Designing a nanobody against a MaoC-like protein

The target was a MaoC-like domain-containing protein from Colwelliaceae: MSDVISESALKSAKTEKNQKIYWDELKEGEQFSYGHYQVSEHENIDFAKRYDPMEFHVDPEKAKLSPIGALCASGIHTLGIMQRLTFDNIYTNWHIVAGRELRKCQFRLPVFVDDCLTVNMTIAKLSVDTRSDRGNAELTFDVKNAKGKTVLEVEGEIVLQRFPSI

The starting nanobody was: EVQLVESGGGLVQPGGSLTLSCAASGSTSSPKTMAWYRQAPGKKRELVAGILTDGRAYYADSVKGRFTISRDNAKNSVYLQMNSLRAEDTAVYYCAVRVTLWTSELHWGQGTLVTVSS

In silico complex, binder last:
Amino acid sequence: MSDVISESALKSAKTEKNQKIYWDELKEGEQFSYGHYQVSEHENIDFAKRYDPMEFHVDPEKAKLSPIGALCASGIHTLGIMQRLTFDNIYTNWHIVAGRELRKCQFRLPVFVDDCLTVNMTIAKLSVDTRSDRGNAELTFDVKNAKGKTVLEVEGEIVLQRFPSI
Amino acid sequence: EVQLVESGGGLVQPGGSLTLSCAASGSTSSPKTMAWYRQAPGKKRELVAGILTDGRAYYADSVKGRFTISRDNAKNSVYLQMNSLRAEDTAVYYCAVRVTLWTSELHWGQGTLVTVSS
């Protein structure tokens, strides 16, 4: 008996093991810290050539002559890294319906090549959406470099699915 | 590993009542969410009710006013008081717990059968 367990029965048990988190399960004030993301020179330049080709983001020699003094990542790139880290660690587990807003996006410090980024996220406020099957979460993000200094602060709002009615 | 032990299922007449119990063991911290799901033959497993550590509870519309979920954090136990039972409440009832918000994982019990029949 113990040596005859169908692959189908095992797969079924594993499939039911995971249920995404509904808005109803979240708590105001809960904090999450996650990372790490290192920005290579190649990635820095590749992103900037495509989306934000300022000379100090794409050309190391011209960046040395800039007030910043070295090649640095586009601020939009840093925002993208924040989103990727948040997706990998948080949103992949939550019943996300959509992003609603990015507000108060403050670029505090340059992000240099080979910097390593981490994110601190707080659930700042929870509210029921005008659609009764949805809830809103106001989130704050503090992105830090390897020295623990804030490089980016963001306030945003996302929409999650509420526990479904029958 | 977290283990869940359910009890309280059985045969009951329409209009009757049952109390389901579930105790969680093998965890060093209180579960974030404790919940009851049910699965009727040929149907998908559905959430019936859930309860957070602070006592906030939520219910499927089909059971609101008839079912009450509660928990005892000291015992890591969750209860489902089922009143005014109907034939359509017949299902296997499963206890489930979420120990962390870092993953989507739920831990499941083996289930207890509730049959509502005249």
């Amino acid at each position: 008996m113990s040596d005859v367990i169908s692959e189908s029965a095992l797969k079924s048990a594993k499939t039911e093991k995971n249920q995404k988190i509904y808005w109803d399960e979240l708590k105001e004030g809960e904090q999450f810290s996650y990372g790490h993301y290192q920005v290579s020179e190649h990635e820095n330049i590749d992103f900037a050539k495509r989306y934000d080709p300022m000379e100090f983001h794409v050309d190391p020699e011209k960046a040395k002559l800039s007030p910043i003094g070295a090649l640095c990542a586009s601020g939009i790139h840093t925002l993208g890294i924040m989103q990727r880290l948040t997706f990998d660690n948080i949103y992949t587990n939550w019943h996300i319906v959509a992003g609603r807003e990015l507000r108060k996006c403050q670029f505090r410090l340059p992000v240099f090549v080979d910097d390593c980024l981490t994110v601190n996220m707080t659930i700042a406020k929870l509210s029921v959406d005008t659609r009764s099957d949805r809830g809103n979460a106001e989130l704050t993000f503090d992105v830090k470099n390897a020295k623990g200094k804030t490089v980016l602060e963001v306030e945003g709002e996302i929409v999650l699915q509420r526990f479904p009615s029958i | 590993e977290v283990q869940l032990v359910e009890s309280g299922g059985g045969l009951v007449q329409p209009g009757g009542s049952l109390t389901l119990s579930c105790a969680a063991s093998g965890s060093t911290s209180s579960p974030k969410t404790m919940a009851w799901y049910r699965q009727a033959p040929g149907k998908k497993r559905e959430l019936v009710a859930g309860i957070l550590t602070d006592g906030r509870a939520y219910y499927a519309d089909s059971v609101k006013g008839r079912f009450t979920i509660s928990r005892d954090n000291a015992k890591n136990s969750v209860y489902l008081q089922m009143n005014s039972l109907r034939a359509e409440d017949t299902a296997v009832y499963y206890c489930a717990v979420r120990v962390t918000l870092w993953t989507s994982e739920l831990h499941w019990g083996q289930g207890t059968l509730v049959t509502v029949s005249s």

The site combined the target's largely polar Glu16 to Lys20 stretch, acidic Asp24, Glu25 and Glu30, hydrophobic Ile21 and Phe32, the region around Asn93, and the tail from Phe163 to Ile166. Numbering is sequential along each chain and follows no antibody scheme. All structures and outcomes here were computed, not measured. Each variant was compared with the template, meaning the best design up to that point.

1. The first variant changed the binder's tyrosine 58 to asparagine in CDR2 and serine 104 to threonine in CDR3. Tyr58 had rested against target Asp24 and Phe163, while Ser104 hydrogen-bonded with target Asn18, Gln19 and Asn93. The calculation strongly disfavored the pair. No reliable binding pose emerged, so there were no new contacts to interpret, and neither substitution could be blamed individually.

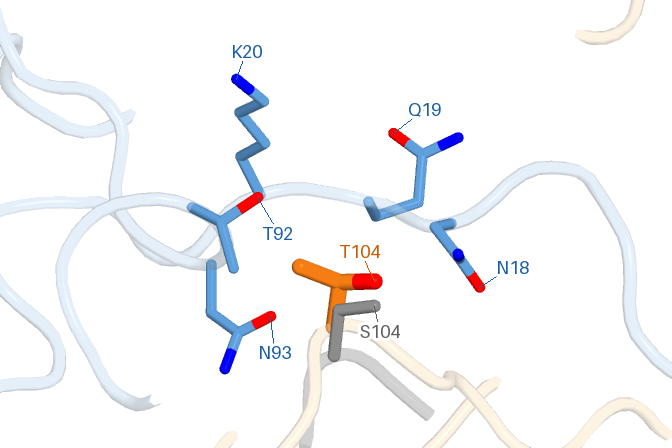
Serine 104 to threonine near target Asn18, Gln19 and Asn93, with the old side chain gray, the new one orange and target residues blue. Only one of the repeated predictions is pictured each time, with dashes for its possible hydrogen bonds; the discussion ignores those that don't recur across predictions.

2. Serine 30 to isoleucine in CDR1 came with valine 99 to leucine in CDR3. Neither original residue had consistently touched the target. This variant was predicted to boost binding and became the template. The new side chains made no steady target contact either, leaving the gain unexplained.

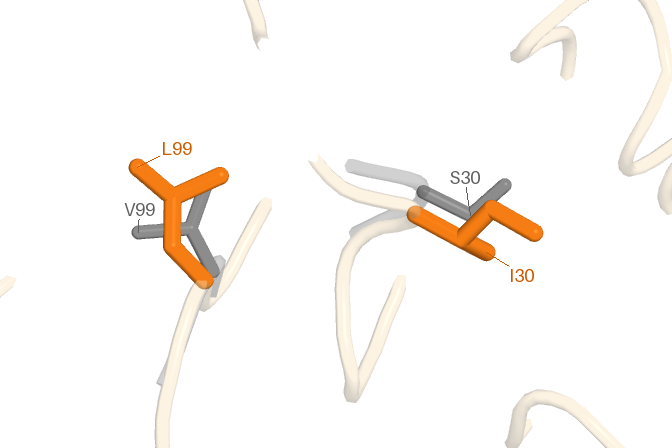
Serine 30 to isoleucine and valine 99 to leucine, with no target residue near enough to draw.

3. Tryptophan 102 to arginine replaced a CDR3 ring that lay against target Phe32, Tyr34 and Ile90, with a backbone hydrogen bond to Asn93. The substitution was expected to help and was carried forward. Arg102 kept the Phe32 and Asn93 contacts and traded the others for hydrogen bonds to target Asn89 and the Ser33 backbone. Binder Leu101 also gained a backbone hydrogen bond to target Trp94. Arginine probably suited this spot because its long stem could pack while its tip reached polar groups.

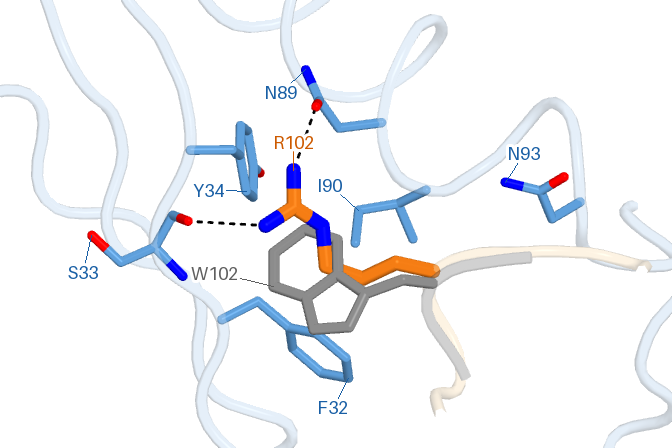
Tryptophan 102 to arginine among target Phe32, Ser33, Tyr34, Asn89, Ile90 and Asn93.

4. Tyrosine 58 to lysine was combined with leucine 106 to tryptophan in CDR3. Tyr58 had touched target Asp24, Glu25 and Phe163, while Leu106 leaned on target Gln19 and made a backbone-to-backbone hydrogen bond with Lys17. The variant was predicted to diminish binding sharply. The nanobody shifted, Lys58 retained only Phe163, and Trp106 lost the backbone bond and merely grazed the target. The bulky indole may have fitted poorly, although removing the tyrosine ring could also have contributed.

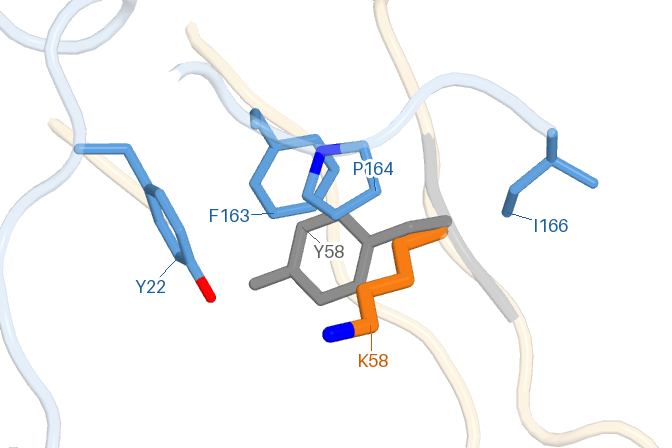
Tyrosine 58 to lysine near target Tyr22, Phe163 and Ile166, with the old binder laid onto the new pose.

5. Leucine 106 to tyrosine was tested alone, again replacing the residue that met target Lys17 and Gln19. It was predicted to be very harmful. Tyr106 still touched Gln19, but the backbone bond to Lys17 disappeared, as did the packing of binder Arg98 against target Glu25. Together with the tryptophan result, this suggested that a large aromatic group here disturbed how CDR3 sat on the target.

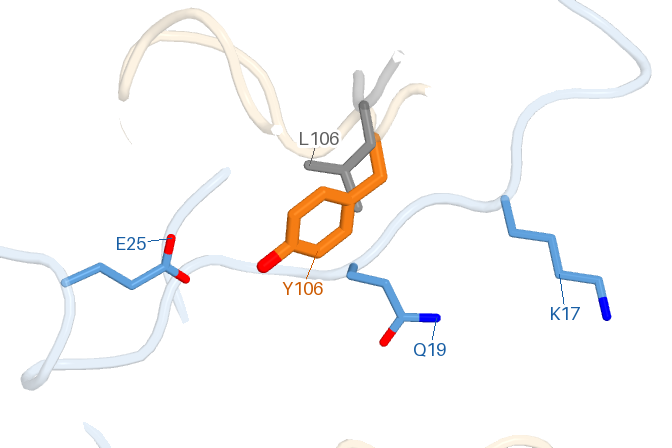
Leucine 106 to tyrosine with target Lys17, Gln19 and Glu25.

6. Serine 104 to proline altered the CDR3 residue that hydrogen-bonded to target Asn18 and, through its backbone, to Gln19 and Asn93. The calculation disfavored it. Pro104 preserved the Gln19 bond and sat against Asn18 and Asn93, but no longer hydrogen-bonded to either. Proline lacks a backbone NH and restricts loop geometry, and its packing apparently did not repay those costs.

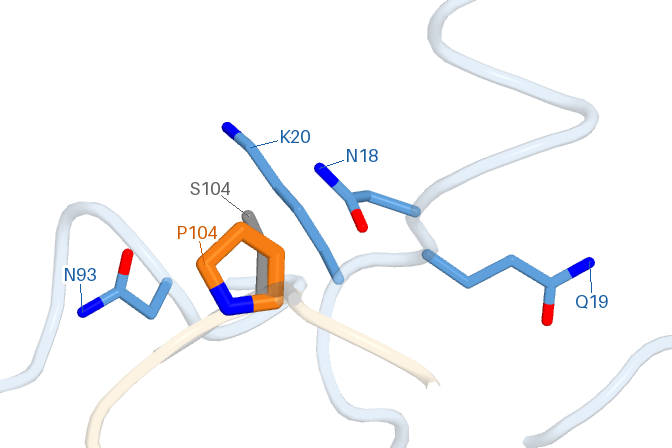
Serine 104 to proline beside target Asn18, Gln19, Lys20 and Asn93.

7. Arginine 98 to serine shortened a CDR3 side chain that formed a salt bridge with target Glu25, hydrogen-bonded to the Gln19 backbone and lay against Ile21. This was expected to hurt badly. The complex could no longer be modelled with confidence. Serine has neither the charge nor the reach to span those partners, so the substitution probably removed a central anchor.

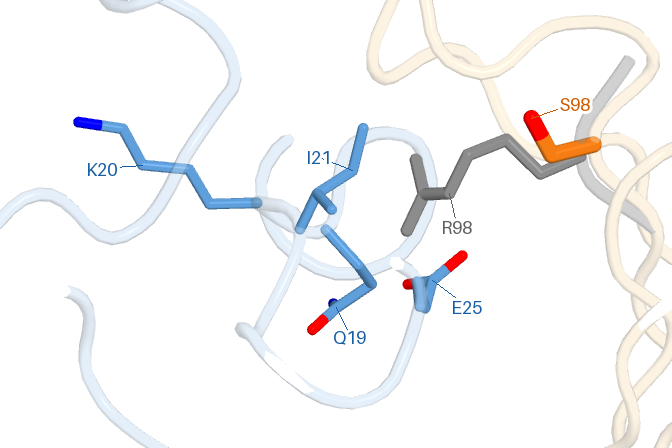
Arginine 98 to serine near target Gln19, Ile21 and Glu25, with the variant laid onto the earlier design's pose.

8. Lysine 32 to arginine in CDR1 was paired with arginine 98 to lysine. Lys32 had formed a salt bridge with target Glu30, and Arg98 had engaged Gln19, Ile21 and Glu25. The swap was heavily disfavored by the calculation. Yet both salt bridges survived and both new residues added hydrogen bonds, so the local contacts did not explain the result. Packing lost elsewhere, including binder Thr33 on target Glu25 and binder Leu47 on target Phe163, may have mattered.

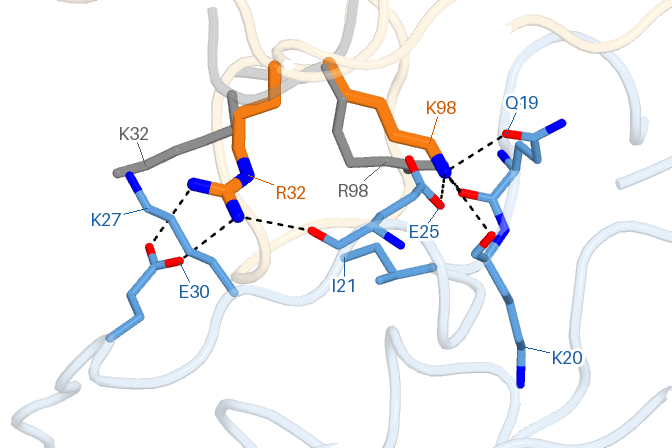
Arginine 98 to lysine and lysine 32 to arginine with target Gln19, Ile21, Glu25 and Glu30.

9. Tyrosine 58 to arginine accompanied leucine 101 to methionine in CDR3. Tyr58 had contacted target Asp24, Glu25 and Phe163, while Leu101 nestled among target Ile21, Glu30 and Phe32 and bonded to Trp94 through its backbone. The pair was predicted to diminish binding. In a shifted pose, Arg58 gained a salt bridge with Asp24 but approached the target's positively charged Arg162. Met101 kept Ile21 and Phe32 but lost the Trp94 bond, and binder Lys32 lost its salt bridge. Either repulsion or repacking could have been responsible.

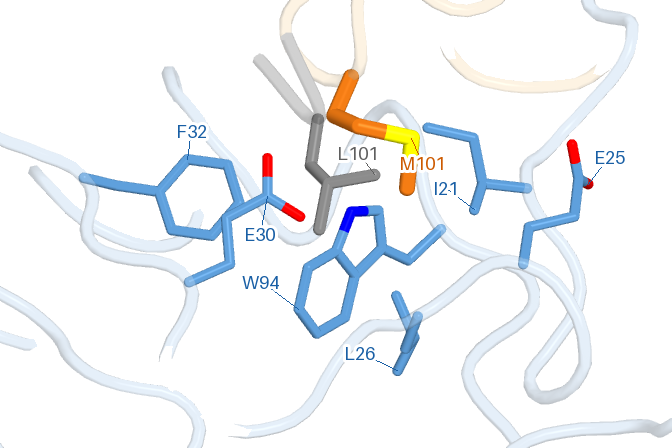
Leucine 101 to methionine among target Ile21, Leu26, Glu30, Phe32 and Trp94.

10. Serine 104 to valine put a small, branched, nonpolar residue where serine had hydrogen-bonded with target Asn18, Gln19 and Asn93. The calculation favored it, and it joined the template. Val104 retained only the Gln19 backbone bond but packed against all of those residues and Lys20. Elsewhere, binder Tyr37 gained a hydrogen bond to Gln19. Filling this space more fully seemed to outweigh the lost polar contacts.

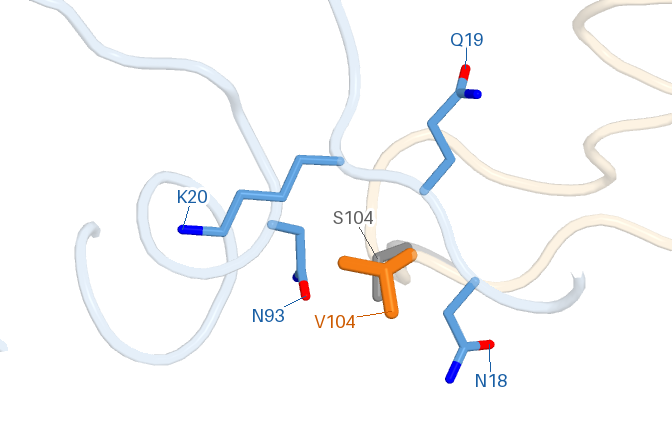
Serine 104 to valine beside target Asn18, Gln19, Lys20 and Asn93.

11. Threonine 100 to glutamine and leucine 101 to phenylalanine changed neighbors in CDR3. Thr100 had only brushed target Ile21, whereas Leu101 sat against Ile21 and Phe32 and bonded to Trp94. The variant was predicted to be highly harmful, and it gave no dependable pose. A rigid ring may have crowded the leucine's niche, but the glutamine's part could not be separated.

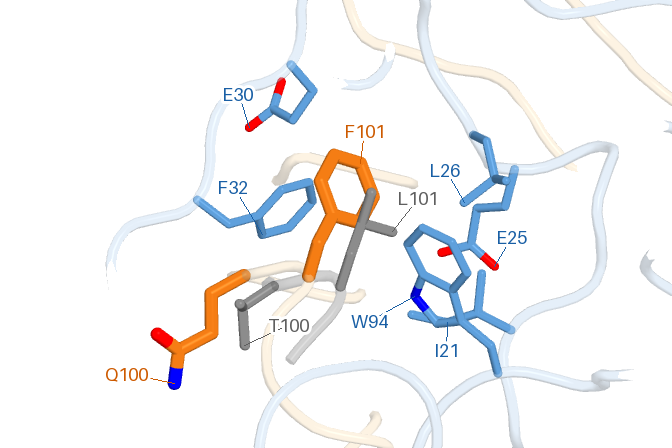
Leucine 101 to phenylalanine and threonine 100 to glutamine near target Ile21, Phe32 and Trp94.

12. Valine 104 to leucine lengthened the side chain lying against target Asn18, Gln19, Lys20 and Asn93. Binding was predicted to diminish greatly. Leu104 lost the Asn18 contact while keeping the rest, including the Gln19 backbone bond. That small change hardly accounted for so large an effect, though it suggested a space better shaped for a short side chain.

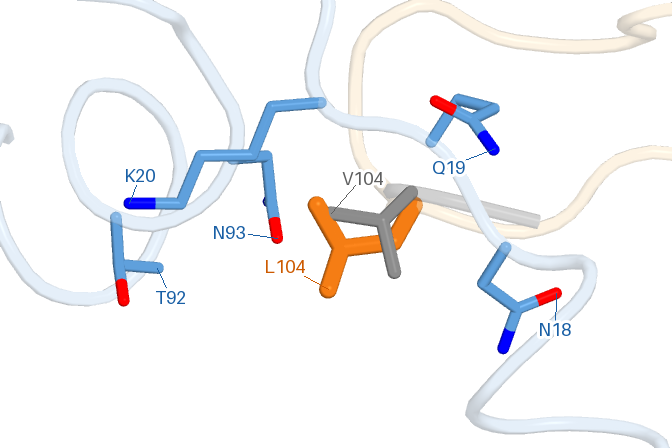
Valine 104 to leucine with target Asn18, Gln19, Lys20, Thr92 and Asn93.

13. Tyrosine 59 to isoleucine in CDR2 was tried with threonine 103 to methionine in CDR3. Tyr59 had only skimmed target Ser165 and Ile166, and Thr103 had similarly faint contact with target Ile21 and Asn93. These substitutions were expected to hurt severely. No trustworthy pose was available to explain why. One possibility was that either original residue supported the nanobody's own shape.

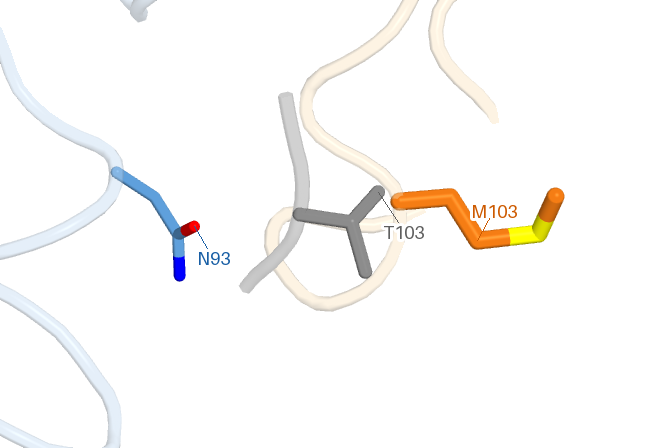
Threonine 103 to methionine near target Asn93, with the variant laid onto the earlier design's pose.

14. Tyrosine 58 to arginine returned, now with tyrosine 59 to tryptophan. Tyr58 had lain against target Asp24, Phe163 and Ile166, with Tyr59 at the fringe of the target's tail. The calculation strongly disfavored the combination. Arg58 formed a salt bridge with Asp24 and bonded to the Phe163 backbone, but it lost Ile166 and again sat near target Arg162. Trp59 found no steady partner, and binder Thr53 and Asp54 let go of target Lys27. Repulsion and a disturbed CDR2 were both plausible causes.

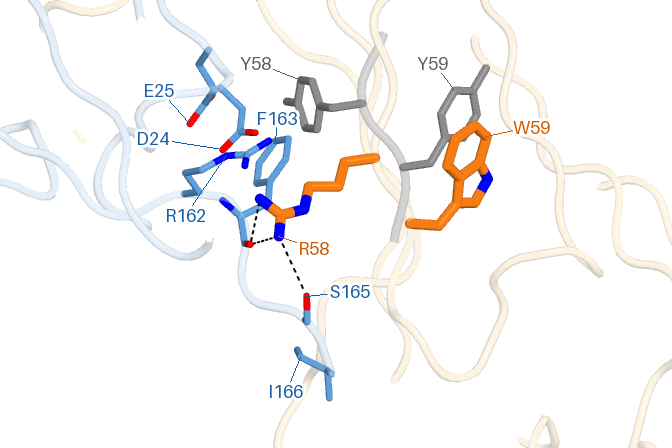
Tyrosine 58 to arginine and tyrosine 59 to tryptophan near target Asp24, Arg162, Phe163 and Ile166.

15. Leucine 52 to histidine in CDR2 was combined with valine 104 to threonine. Leu52 had touched target Glu25, and Val104 had contacted Asn18, Gln19, Lys20 and Asn93. The pair was predicted to be helpful, and both substitutions entered the template. His52 hydrogen-bonded to the target's Asp24 backbone and packed against Glu25 and Leu26. Thr104 kept valine's contacts and restored a hydrogen bond to Asn18, probably because it offers valine's shape with serine's hydroxyl. Neither could take sole credit, but the result made Asn58 the likelier culprit in the first variant.

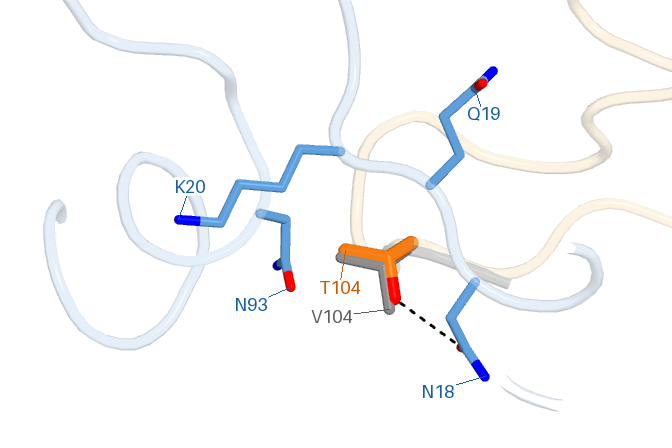
Valine 104 to threonine beside target Asn18, Gln19, Lys20 and Asn93.

16. Threonine 103 to serine removed a methyl group from a residue in glancing contact with target Ile21 and Asn93. It was predicted to be harmless but no real help, so the template stayed. Ser103 remained just as peripheral. The binder's N-terminus gained contacts with target Lys11 and Ala13, perhaps offsetting hydrogen bonds lost to Lys17, Asn18 and Gln19.

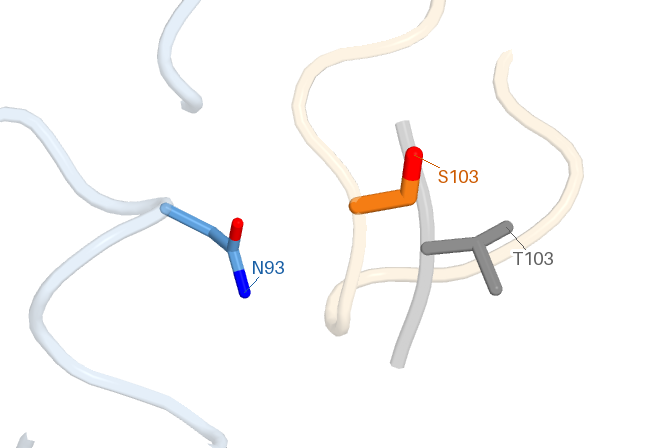
Threonine 103 to serine near target Asn93.

The best design was variant 15, carrying Ile30, His52, Leu99, Arg102 and Thr104. The calculation favored it over the start by a wide margin and modelled its interface with confidence.

Its sequence was: EVQLVESGGGLVQPGGSLTLSCAASGSTSIPKTMAWYRQAPGKKRELVAGIHTDGRAYYADSVKGRFTISRDNAKNSVYLQMNSLRAEDTAVYYCAVRLTLRTTELHWGQGTLVTVSS

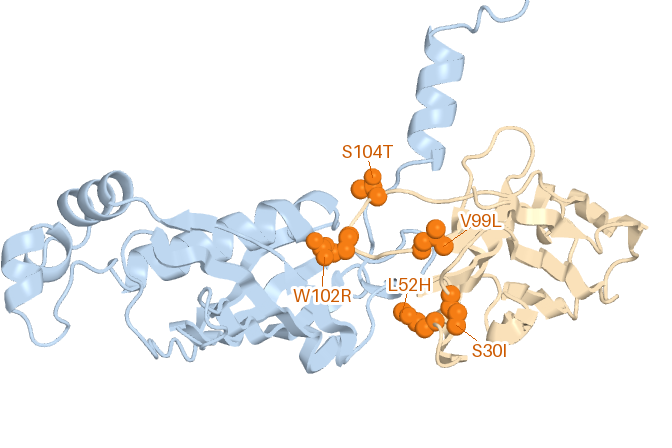
The whole final complex, with the target pale blue, the binder pale orange and side chains that differ from the start as orange spheres.

Against this target, the predictions favored a CDR3 that paired its backbone with the target's and matched its side chains closely to the available space. They called for arginine at 98 to reach target Glu25 and Gln19, and preferred arginine to tryptophan at 102, where target Phe32 bordered polar partners. Position 104 did best with valine or threonine, both short and branched next to the backbone. Leucine remained the choice at 106 and at 101, although 101 was only ever changed alongside another position.

Outside CDR3, the favored design placed Lys32 opposite target Glu30, His52 by the Asp24 backbone, and the Tyr58 ring against Asp24 and the hydrophobic residues of the tail. Every variant lacking Tyr58 was disfavored, though each carried a second substitution. The clearest things to avoid, by these predictions, were serine at 98, proline or leucine at 104, and a large aromatic at 106. Added hydrogen bonds or salt bridges did not guarantee a predicted gain, so each needed weighing against nearby like charges and the contacts lost elsewhere.